Q: An aspartate on one of the target's helices sits in a cluster of hydrogen bonds from the nanobody's CDR2 loop. The target is an Immunity protein 30 domain-containing protein from Enterobacterales, or possibly one domain of it.

Its sequence: MDIRHQYNEALNKLEEHVNDGLRDLINIYCVAIDSFENDIVDSIALYVIDMGNKDTCRYLEEILSVKEDPYLVKEFNEWIKEIKKKN

The starting nanobody: EVQLVESGGGLVQPGGSLRLSCAASGFTFKIYIMSWVRQAPGKGLEWVATISPRGSRTYYVDSVKGRFTISRDNAKKSLYLQMNSLRAEDTAVYYCARLKGGSRYYSGEIGIAHRGQGTLVTVSS

Folding the sequences together gives this model.
Amino acid sequence: MDIRHQYNEALNKLEEHVNDGLRDLINIYCVAIDSFENDIVDSIALYVIDMGNKDTCRYLEEILSVKEDPYLVKEFNEWIKEIKKKN
Amino acid sequence: EVQLVESGGGLVQPGGSLRLSCAASGFTFKIYIMSWVRQAPGKGLEWVATISPRGSRTYYVDSVKGRFTISRDNAKKSLYLQMNSLRAEDTAVYYCARLKGGSRYYSGEIGIAHRGQGTLVTVSS
Repeated sequence: MDIRHQYNEALNKLEEHVNDGLRDLINIYCVAIDSFENDIVDSIALYVIDMGNKDTCRYLEEILSVKEDPYLVKEFNEWIKEIKKKN
Repeated sequence: EVQLVESGGGLVQPGGSLRLSCAASGFTFKIYIMSWVRQAPGKGLEWVATISPRGSRTYYVDSVKGRFTISRDNAKKSLYLQMNSLRAEDTAVYYCARLKGGSRYYSGEIGIAHRGQGTLVTVSS
């Protein structure tokens, strides 16, 4: 399964289904942080912070309720903080 | 299909200013991270600046921080680079680019596939 292909498909969703696209990008982030795809990882963080909303924060919190990876916990809490600042 | 057309380059003295523009067509501009890259004579491509789709985040190479400002107008499908306090080392062809990934890193694949013909900036004392 090609992470870069999945990433491009998630970007395509941002045109008309922004919440679905962002949720897909977040899922890819969780897989990609161990894959040395640093350009994708940095790009996803930027999309989530820039385009995220209340749905995005809810989804991040749902993931945090079941995942205990210290890196994800740190990053997702930072994203939630940044998204809420813009509102 | 994707088209990026840069303009606004020219000859300026050190310390001067220029504003570059990029007109985009053939894709949904407002959902893409956009960048400026440049190529000095006889040199490789250098990443200059990146802006997020809605403009909430901007990033710059250290050598231009505080002097250059990237911006965008999604309604006009346009990307801009305001260049102040120009230096001789800023002399280059400047390209508007759509990156495949990486907000702060240039990928050769992205820069080659999705950039315009460029606009020349010459800073000469």

How do the two meet?

A: Every structure and outcome here comes from prediction rather than measurement. With each chain numbered sequentially, not by an antibody scheme, that aspartate is Asp50, held by the binder's Ser52, Arg54 and Ser56. CDR2 also covers the target's Leu46, Tyr47, Ile49 and Met51. CDR1 lies against target residues Leu14, Glu15, Ser43, Leu46 and Tyr47, while CDR3 reaches Asp42. Each step is compared with the template, the best design so far.

Q: What does R57L do in CDR2?

A: It gives a better predicted binder, which becomes the template. Leucine gives up arginine's salt bridge to the target's Glu82 but still rests on Leu46 and Ile49, a nonpolar patch that probably prefers a nonpolar partner. Nearby, the binder's Arg104 replaces Ser52 against Leu46, and its Ile33 gains a backbone hydrogen bond to the target's Tyr47.

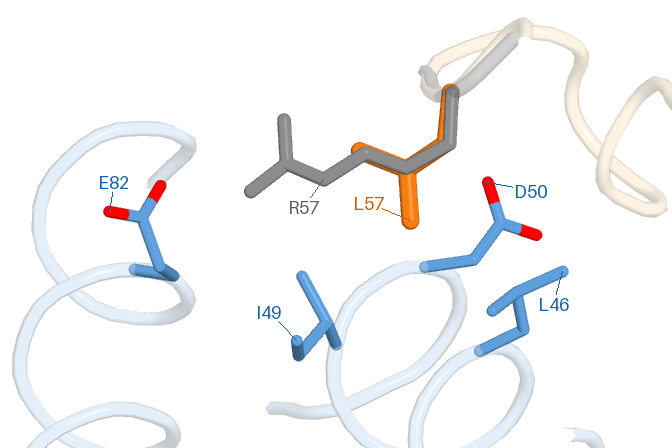
R57L, with the old side chain gray, the new one orange, and target residues Leu46, Ile49, Asp50 and Glu82 blue. The close-ups each come from a single predicted structure, whose polar contacts are dashed; the description keeps to bonds found in a majority of the models.

Q: And G102L, in CDR3?

A: It is predicted to be neutral, so glycine stays. Leucine leans on the target's Ser43 and adds a hydrogen bond between its backbone and that of Asp39. Among other shifts, the binder's Ile31 and Gly101 lose backbone hydrogen bonds, so gains and losses may cancel.

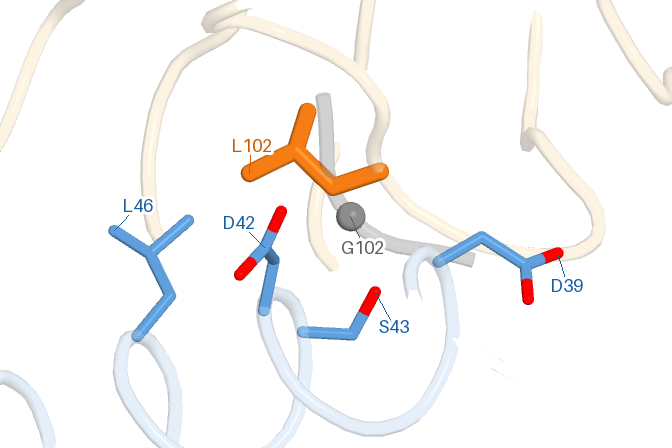
G102L beside target residues Asp39, Asp42, Ser43 and Leu46.

Q: What about A113E, farther along that loop?

A: This mutation is computed to be favorable and is carried forward. Neither alanine nor glutamate touches the target consistently, and the binder's Gly101 loses a backbone hydrogen bond to the target's Ser43. The contacts do not explain the gain.

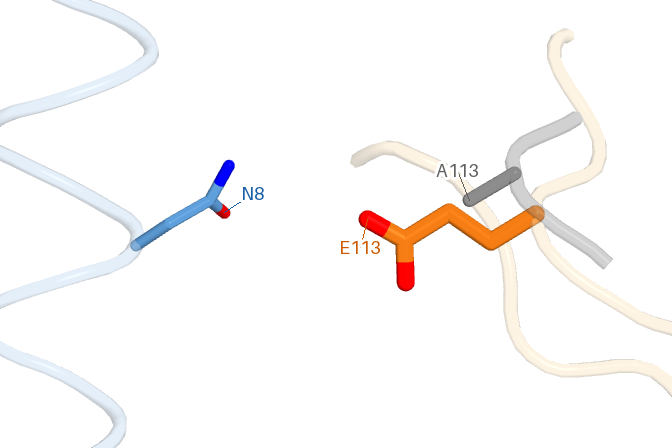
A113E with the target's Asn8.

Q: How does I31R fare in CDR1?

A: It is predicted to be severely damaging. Isoleucine fits against the target's Leu14 and Glu15, whereas arginine keeps only Glu15 and forms no salt bridge with it. Losing the hydrophobic contact is a plausible part of the cost.

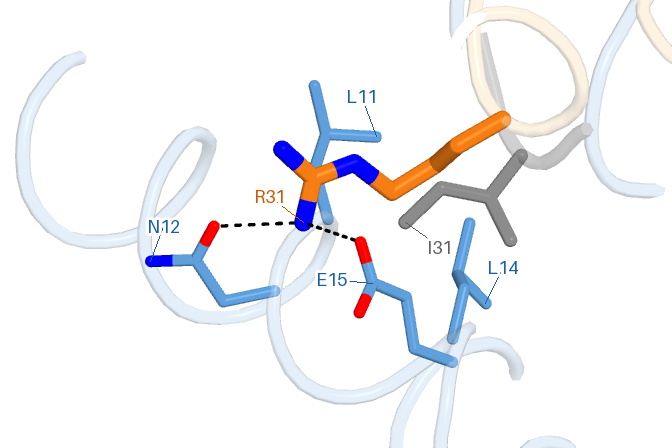
I31R near target residues Leu11, Asn12, Leu14 and Glu15.

Q: And I31L?

A: That variant is a poorer predicted binder, though less drastically so. Leucine retains the target's Leu14 and Glu15, but the binder's Pro53 parts from the target's Met51. Simply moving the side chain's branch point seems to disturb the neighboring fit.

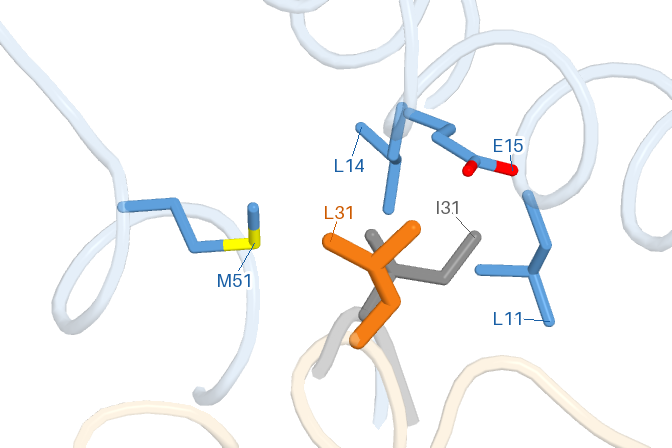
I31L among target residues Leu11, Leu14, Glu15 and Met51.

Q: What happens with I31F?

A: It is computed to be highly unfavorable. The ring touches the target's Leu14 and Glu15 and even reaches Met51, so missing contacts are not the explanation. Taken together, these substitutions suggest a site that needs isoleucine's shape as well as its hydrophobicity. The template keeps Ile31.

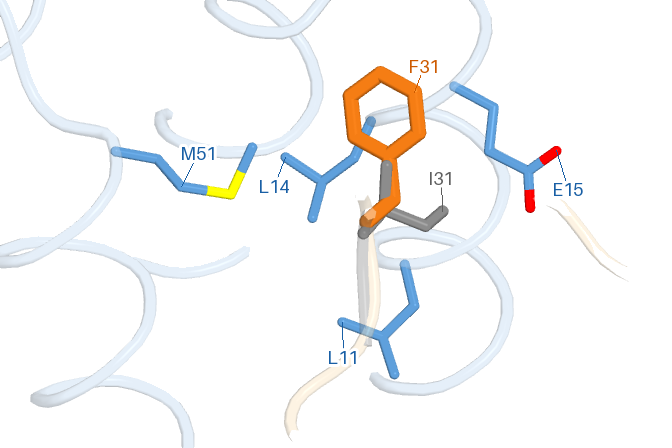
I31F with target residues Leu11, Leu14, Glu15 and Met51.

Q: What does L57R do on this template?

A: The result is expected to be a weaker binder, and leucine stays. Arginine restores the salt bridge to the target's Glu82 and still lies over Leu46 and Ile49, while the binder's Ser56 loses touch with the target's Lys86. Charged groups shed water to pair up, so the bridge may not repay the loss of leucine.

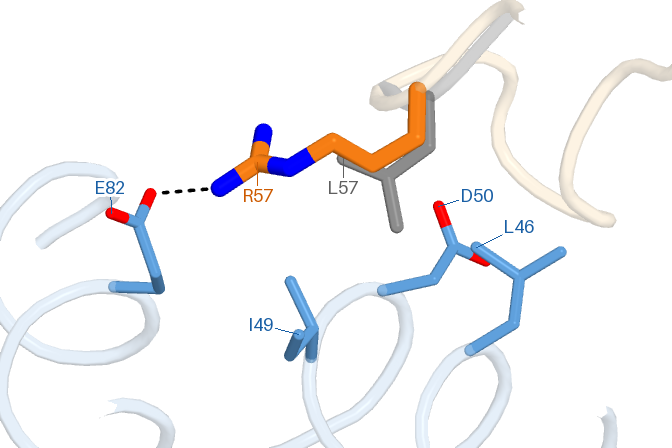
L57R beside target residues Leu46, Ile49, Asp50 and Glu82.

Q: How about I33S, in CDR1?

A: It is predicted to be strongly deleterious. Isoleucine nestles against the target's Ser43, Leu46 and Tyr47. With serine, the nanobody cannot be placed reliably, perhaps because a small polar side chain leaves that largely hydrophobic surface uncovered.

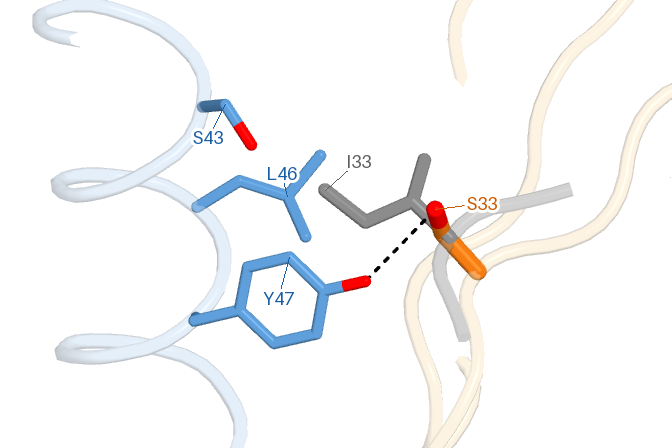
I33S with target residues Ser43, Leu46 and Tyr47.

Q: And R54D, in CDR2?

A: This is a far poorer predicted binder. Arginine lies along the target's Asp50 and Met51, with its backbone hydrogen-bonded to Asp50. The variant yields no trustworthy binding arrangement, and repulsion between the new carboxylate and Asp50 is a likely reason.

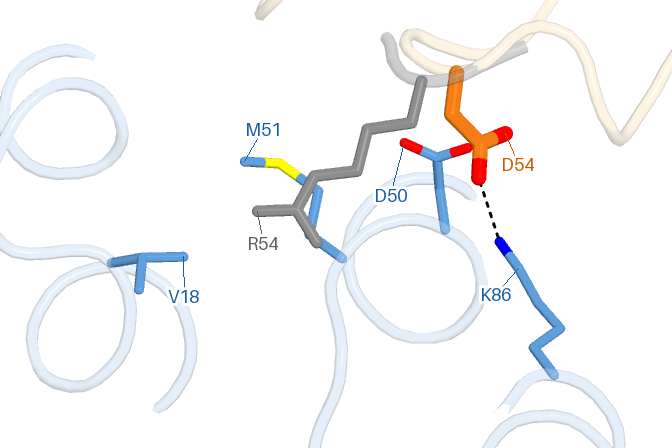
R54D near target residues Val18, Asp50, Met51 and Lys86.

Q: What about R54G?

A: It is computed to be unfavorable, though milder than aspartate. Glycine preserves the backbone bond to the target's Asp50 but has no side chain to lay over Asp50 and Met51, and the binder's Ser56 leaves the target's Lys86. Arginine's side chain appears to contribute in its own right, and it stays.

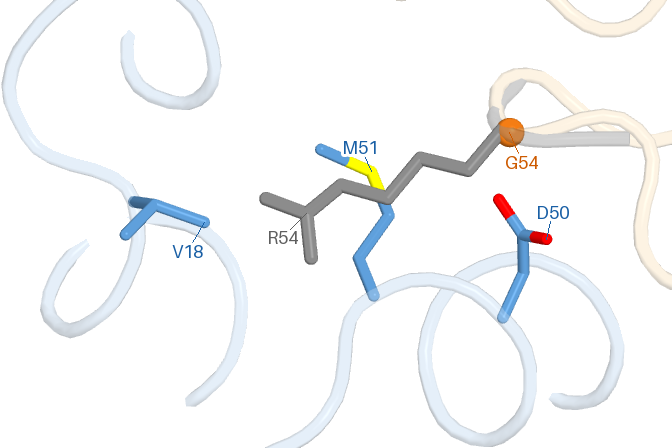
R54G with target residues Val18, Asp50 and Met51.

Q: What does Y59F do at the end of CDR2?

A: It is predicted to be tolerated, without a gain, so the template keeps tyrosine. Either ring rests on the target's Leu46, which suggests that the hydroxyl matters little.

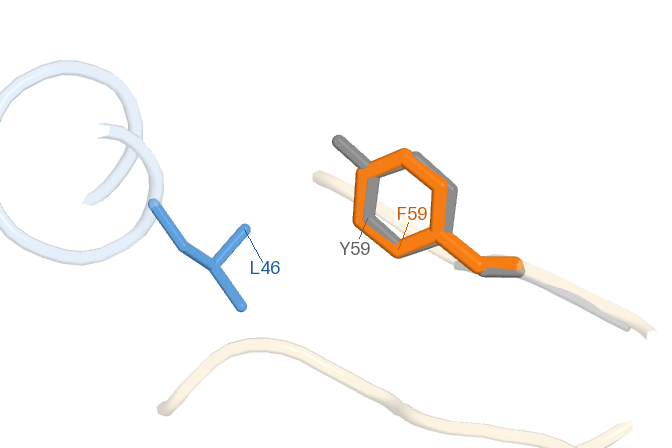
Y59F beside the target's Leu46.

Q: How does S56K+R104Q fare?

A: The pair is predicted to be very damaging. In CDR2, lysine trades serine's side-chain hydrogen bond with the target's Asp50 for bonds to that residue's backbone and to Asn87. In CDR3, glutamine loses arginine's salt bridge and backbone bond to the target's Asp42 and only grazes Asp39. Either disturbed aspartate could account for the result, and this step cannot separate them.

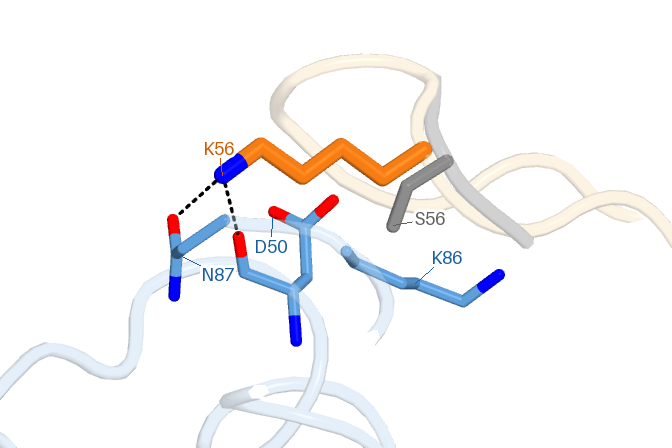
S56K with target residues Asp50, Lys86 and Asn87.

Q: And K100Y+G111P, both in CDR3?

A: This variant is expected to be a stronger binder and becomes the template. Lysine offers only a backbone hydrogen bond to the target's Arg4, whereas tyrosine settles against Arg4, Tyr7, Asp39 and Ile40. The binder's Pro111 just brushes Asp39, its Glu113 now forms a salt bridge with Arg4, and its Gly102 loses a backbone bond to the target's Ser43. The ring may bury more surface and proline may stiffen the loop, but neither can be credited alone.

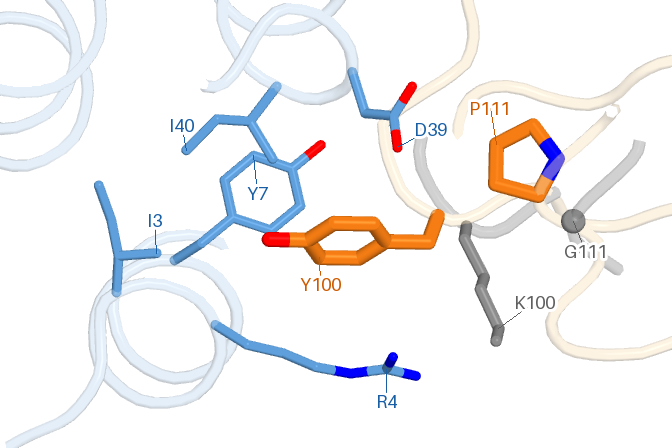
K100Y+G111P among target residues Ile3, Arg4, Tyr7, Asp39 and Ile40.

Q: What comes of P53Y+G55Y in CDR2?

A: It is computed to be highly unfavorable. In the template, proline fits against the target's Tyr47, Asp50 and Met51, and glycine skims Asp50. With both tyrosines, no dependable complex emerges. Either ring might crowd the site or distort the turn around Asp50.

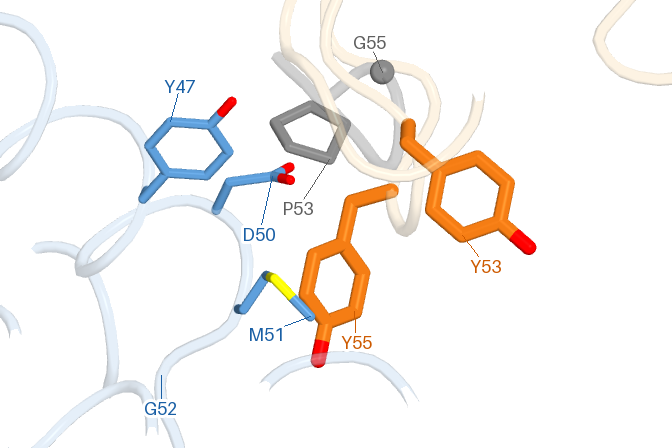
P53Y+G55Y near target residues Tyr47, Asp50, Met51 and Gly52.

Q: What does G102L do on the present template?

A: Here it is predicted to be strongly deleterious. Glycine lightly touches the target's Asp39, Asp42 and Ser43, while leucine presses on Leu46 and makes a backbone bond to Ser43. Meanwhile, the binder's Tyr100 loses the target's Tyr7 and Ile40, and the binder's Ile33 loses its backbone bond to Tyr47. Since the same mutation is neutral on the earlier template, the loop carrying Tyr100 and Pro111 may have less freedom to adjust.

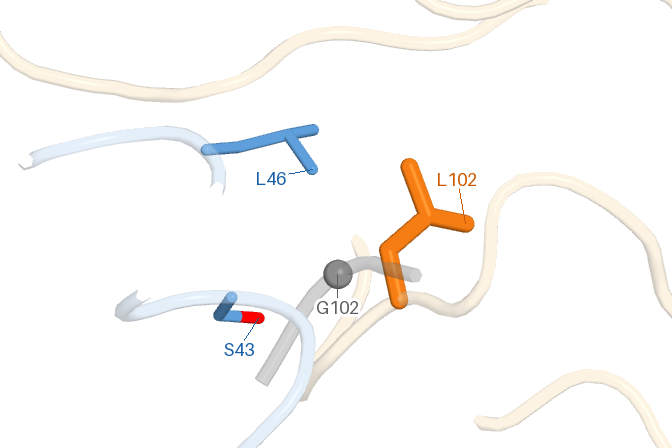
G102L with target residues Ser43 and Leu46.

Q: And I33Y?

A: It gives a much poorer predicted binder. Tyrosine keeps the target's Leu46 and Tyr47 and bonds to the Leu46 backbone, but leaves Ser43. Despite new hydrogen bonds from CDR3, the binder's Pro53, Tyr59 and Tyr100 lose their packing with the target's Asp50, Leu46 and Arg4, respectively. The larger ring probably nudges the other loops out of place.

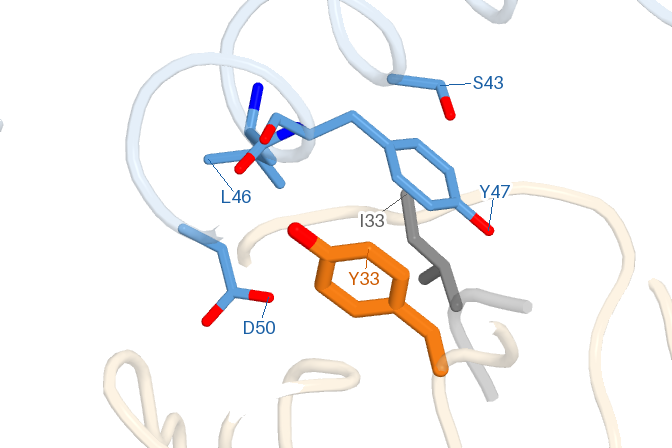
I33Y beside target residues Ser43, Leu46, Tyr47 and Asp50.

Q: How about G102N+Y105T in CDR3?

A: Together they are predicted to be severely damaging. Asparagine sits against the target's Ser43 and bonds backbone to backbone with Asp39, while neither residue at binder position 105 has a lasting contact. The binder loses Glu113's salt bridge to the target's Arg4 and Ile33's backbone bond to Tyr47. That fits a need for glycine at 102 in this template, although threonine may share the blame.

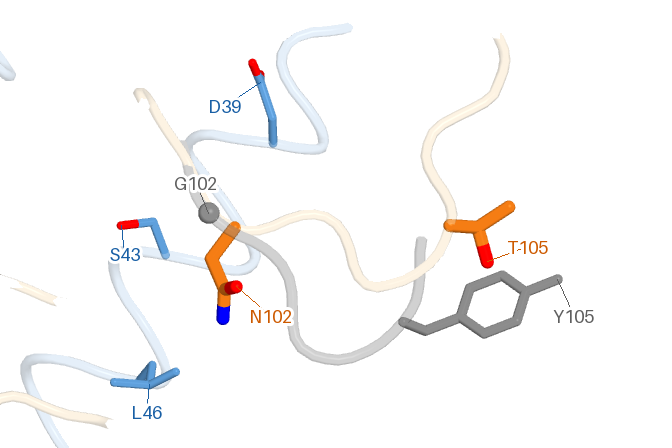
G102N+Y105T with target residues Asp39, Ser43 and Leu46.

Q: What does P53G+Y105R do?

A: The variant is expected to be a weaker binder. Glycine makes a backbone hydrogen bond to the target's Asp50 but forfeits proline's fit against Tyr47, Asp50 and Met51. The binder's Arg105, like the tyrosine it replaces, finds no steady partner. Lost packing and a looser CDR2 turn are plausible causes, though the mutations are not isolated.

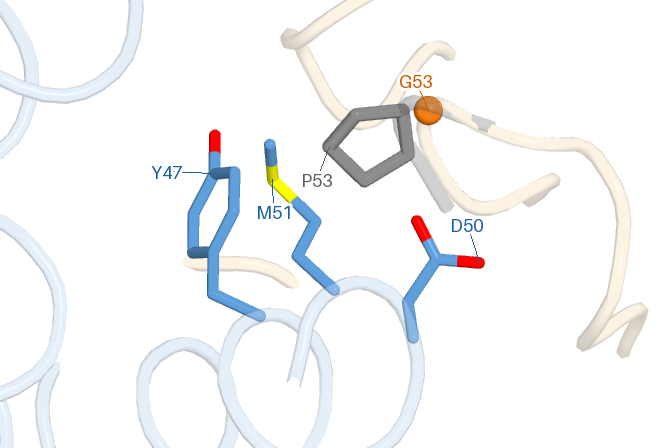
P53G near target residues Tyr47, Asp50 and Met51.

Q: And I33S on this template?

A: It is again computed to be highly unfavorable. Isoleucine still spans the target's Ser43, Leu46 and Tyr47, and with serine the binding geometry becomes uncertain. The added CDR3 contacts apparently cannot make up for it.

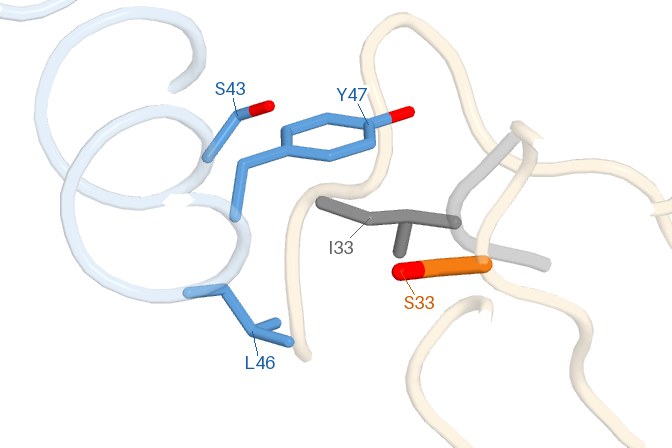
I33S beside target residues Ser43, Leu46 and Tyr47.

Q: Which design ranks highest overall?

A: The template carrying R57L+K100Y+G111P+A113E. It is a far better predicted binder than the start, and its interface is modelled with confidence.

Its sequence: EVQLVESGGGLVQPGGSLRLSCAASGFTFKIYIMSWVRQAPGKGLEWVATISPRGSLTYYVDSVKGRFTISRDNAKKSLYLQMNSLRAEDTAVYYCARLYGGSRYYSGEIPIEHRGQGTLVTVSS

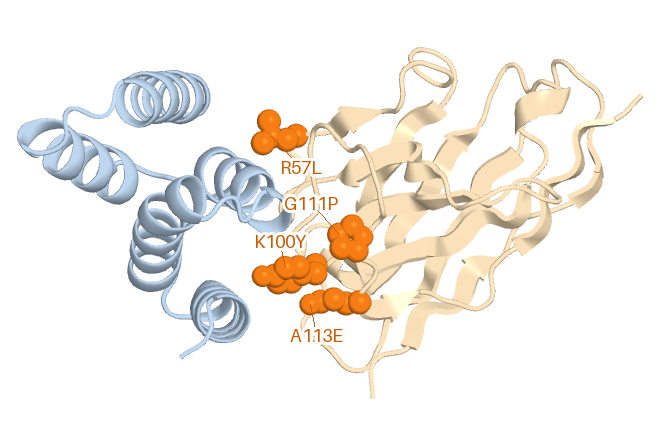
The whole final complex, with the target pale blue, the binder pale orange and side chains that differ from the start as orange spheres.

Q: What does this target want from a binder?

A: The predictions favor closely fitted hydrophobic side chains along its helices: the binder's Ile31 on the target's Leu14 and Glu15, Ile33 on the target's Ser43, Leu46 and Tyr47, and Leu57 on the target's Leu46 and Ile49. Either tyrosine or phenylalanine serves at binder position 59.

Around the target's Asp50, they favor a CDR2 turn with hydrogen bonds from Ser52 and Ser56 and packing from Pro53 and Arg54. In CDR3, they favor Tyr100 together with Pro111, glycine at 102, and Glu113 within reach of the target's Arg4.

They disfavor reshaping either isoleucine, an acid or glycine at binder position 54, and paired bulky rings in the CDR2 turn. They also warn against trading a snug nonpolar fit for an extra salt bridge or hydrogen bond.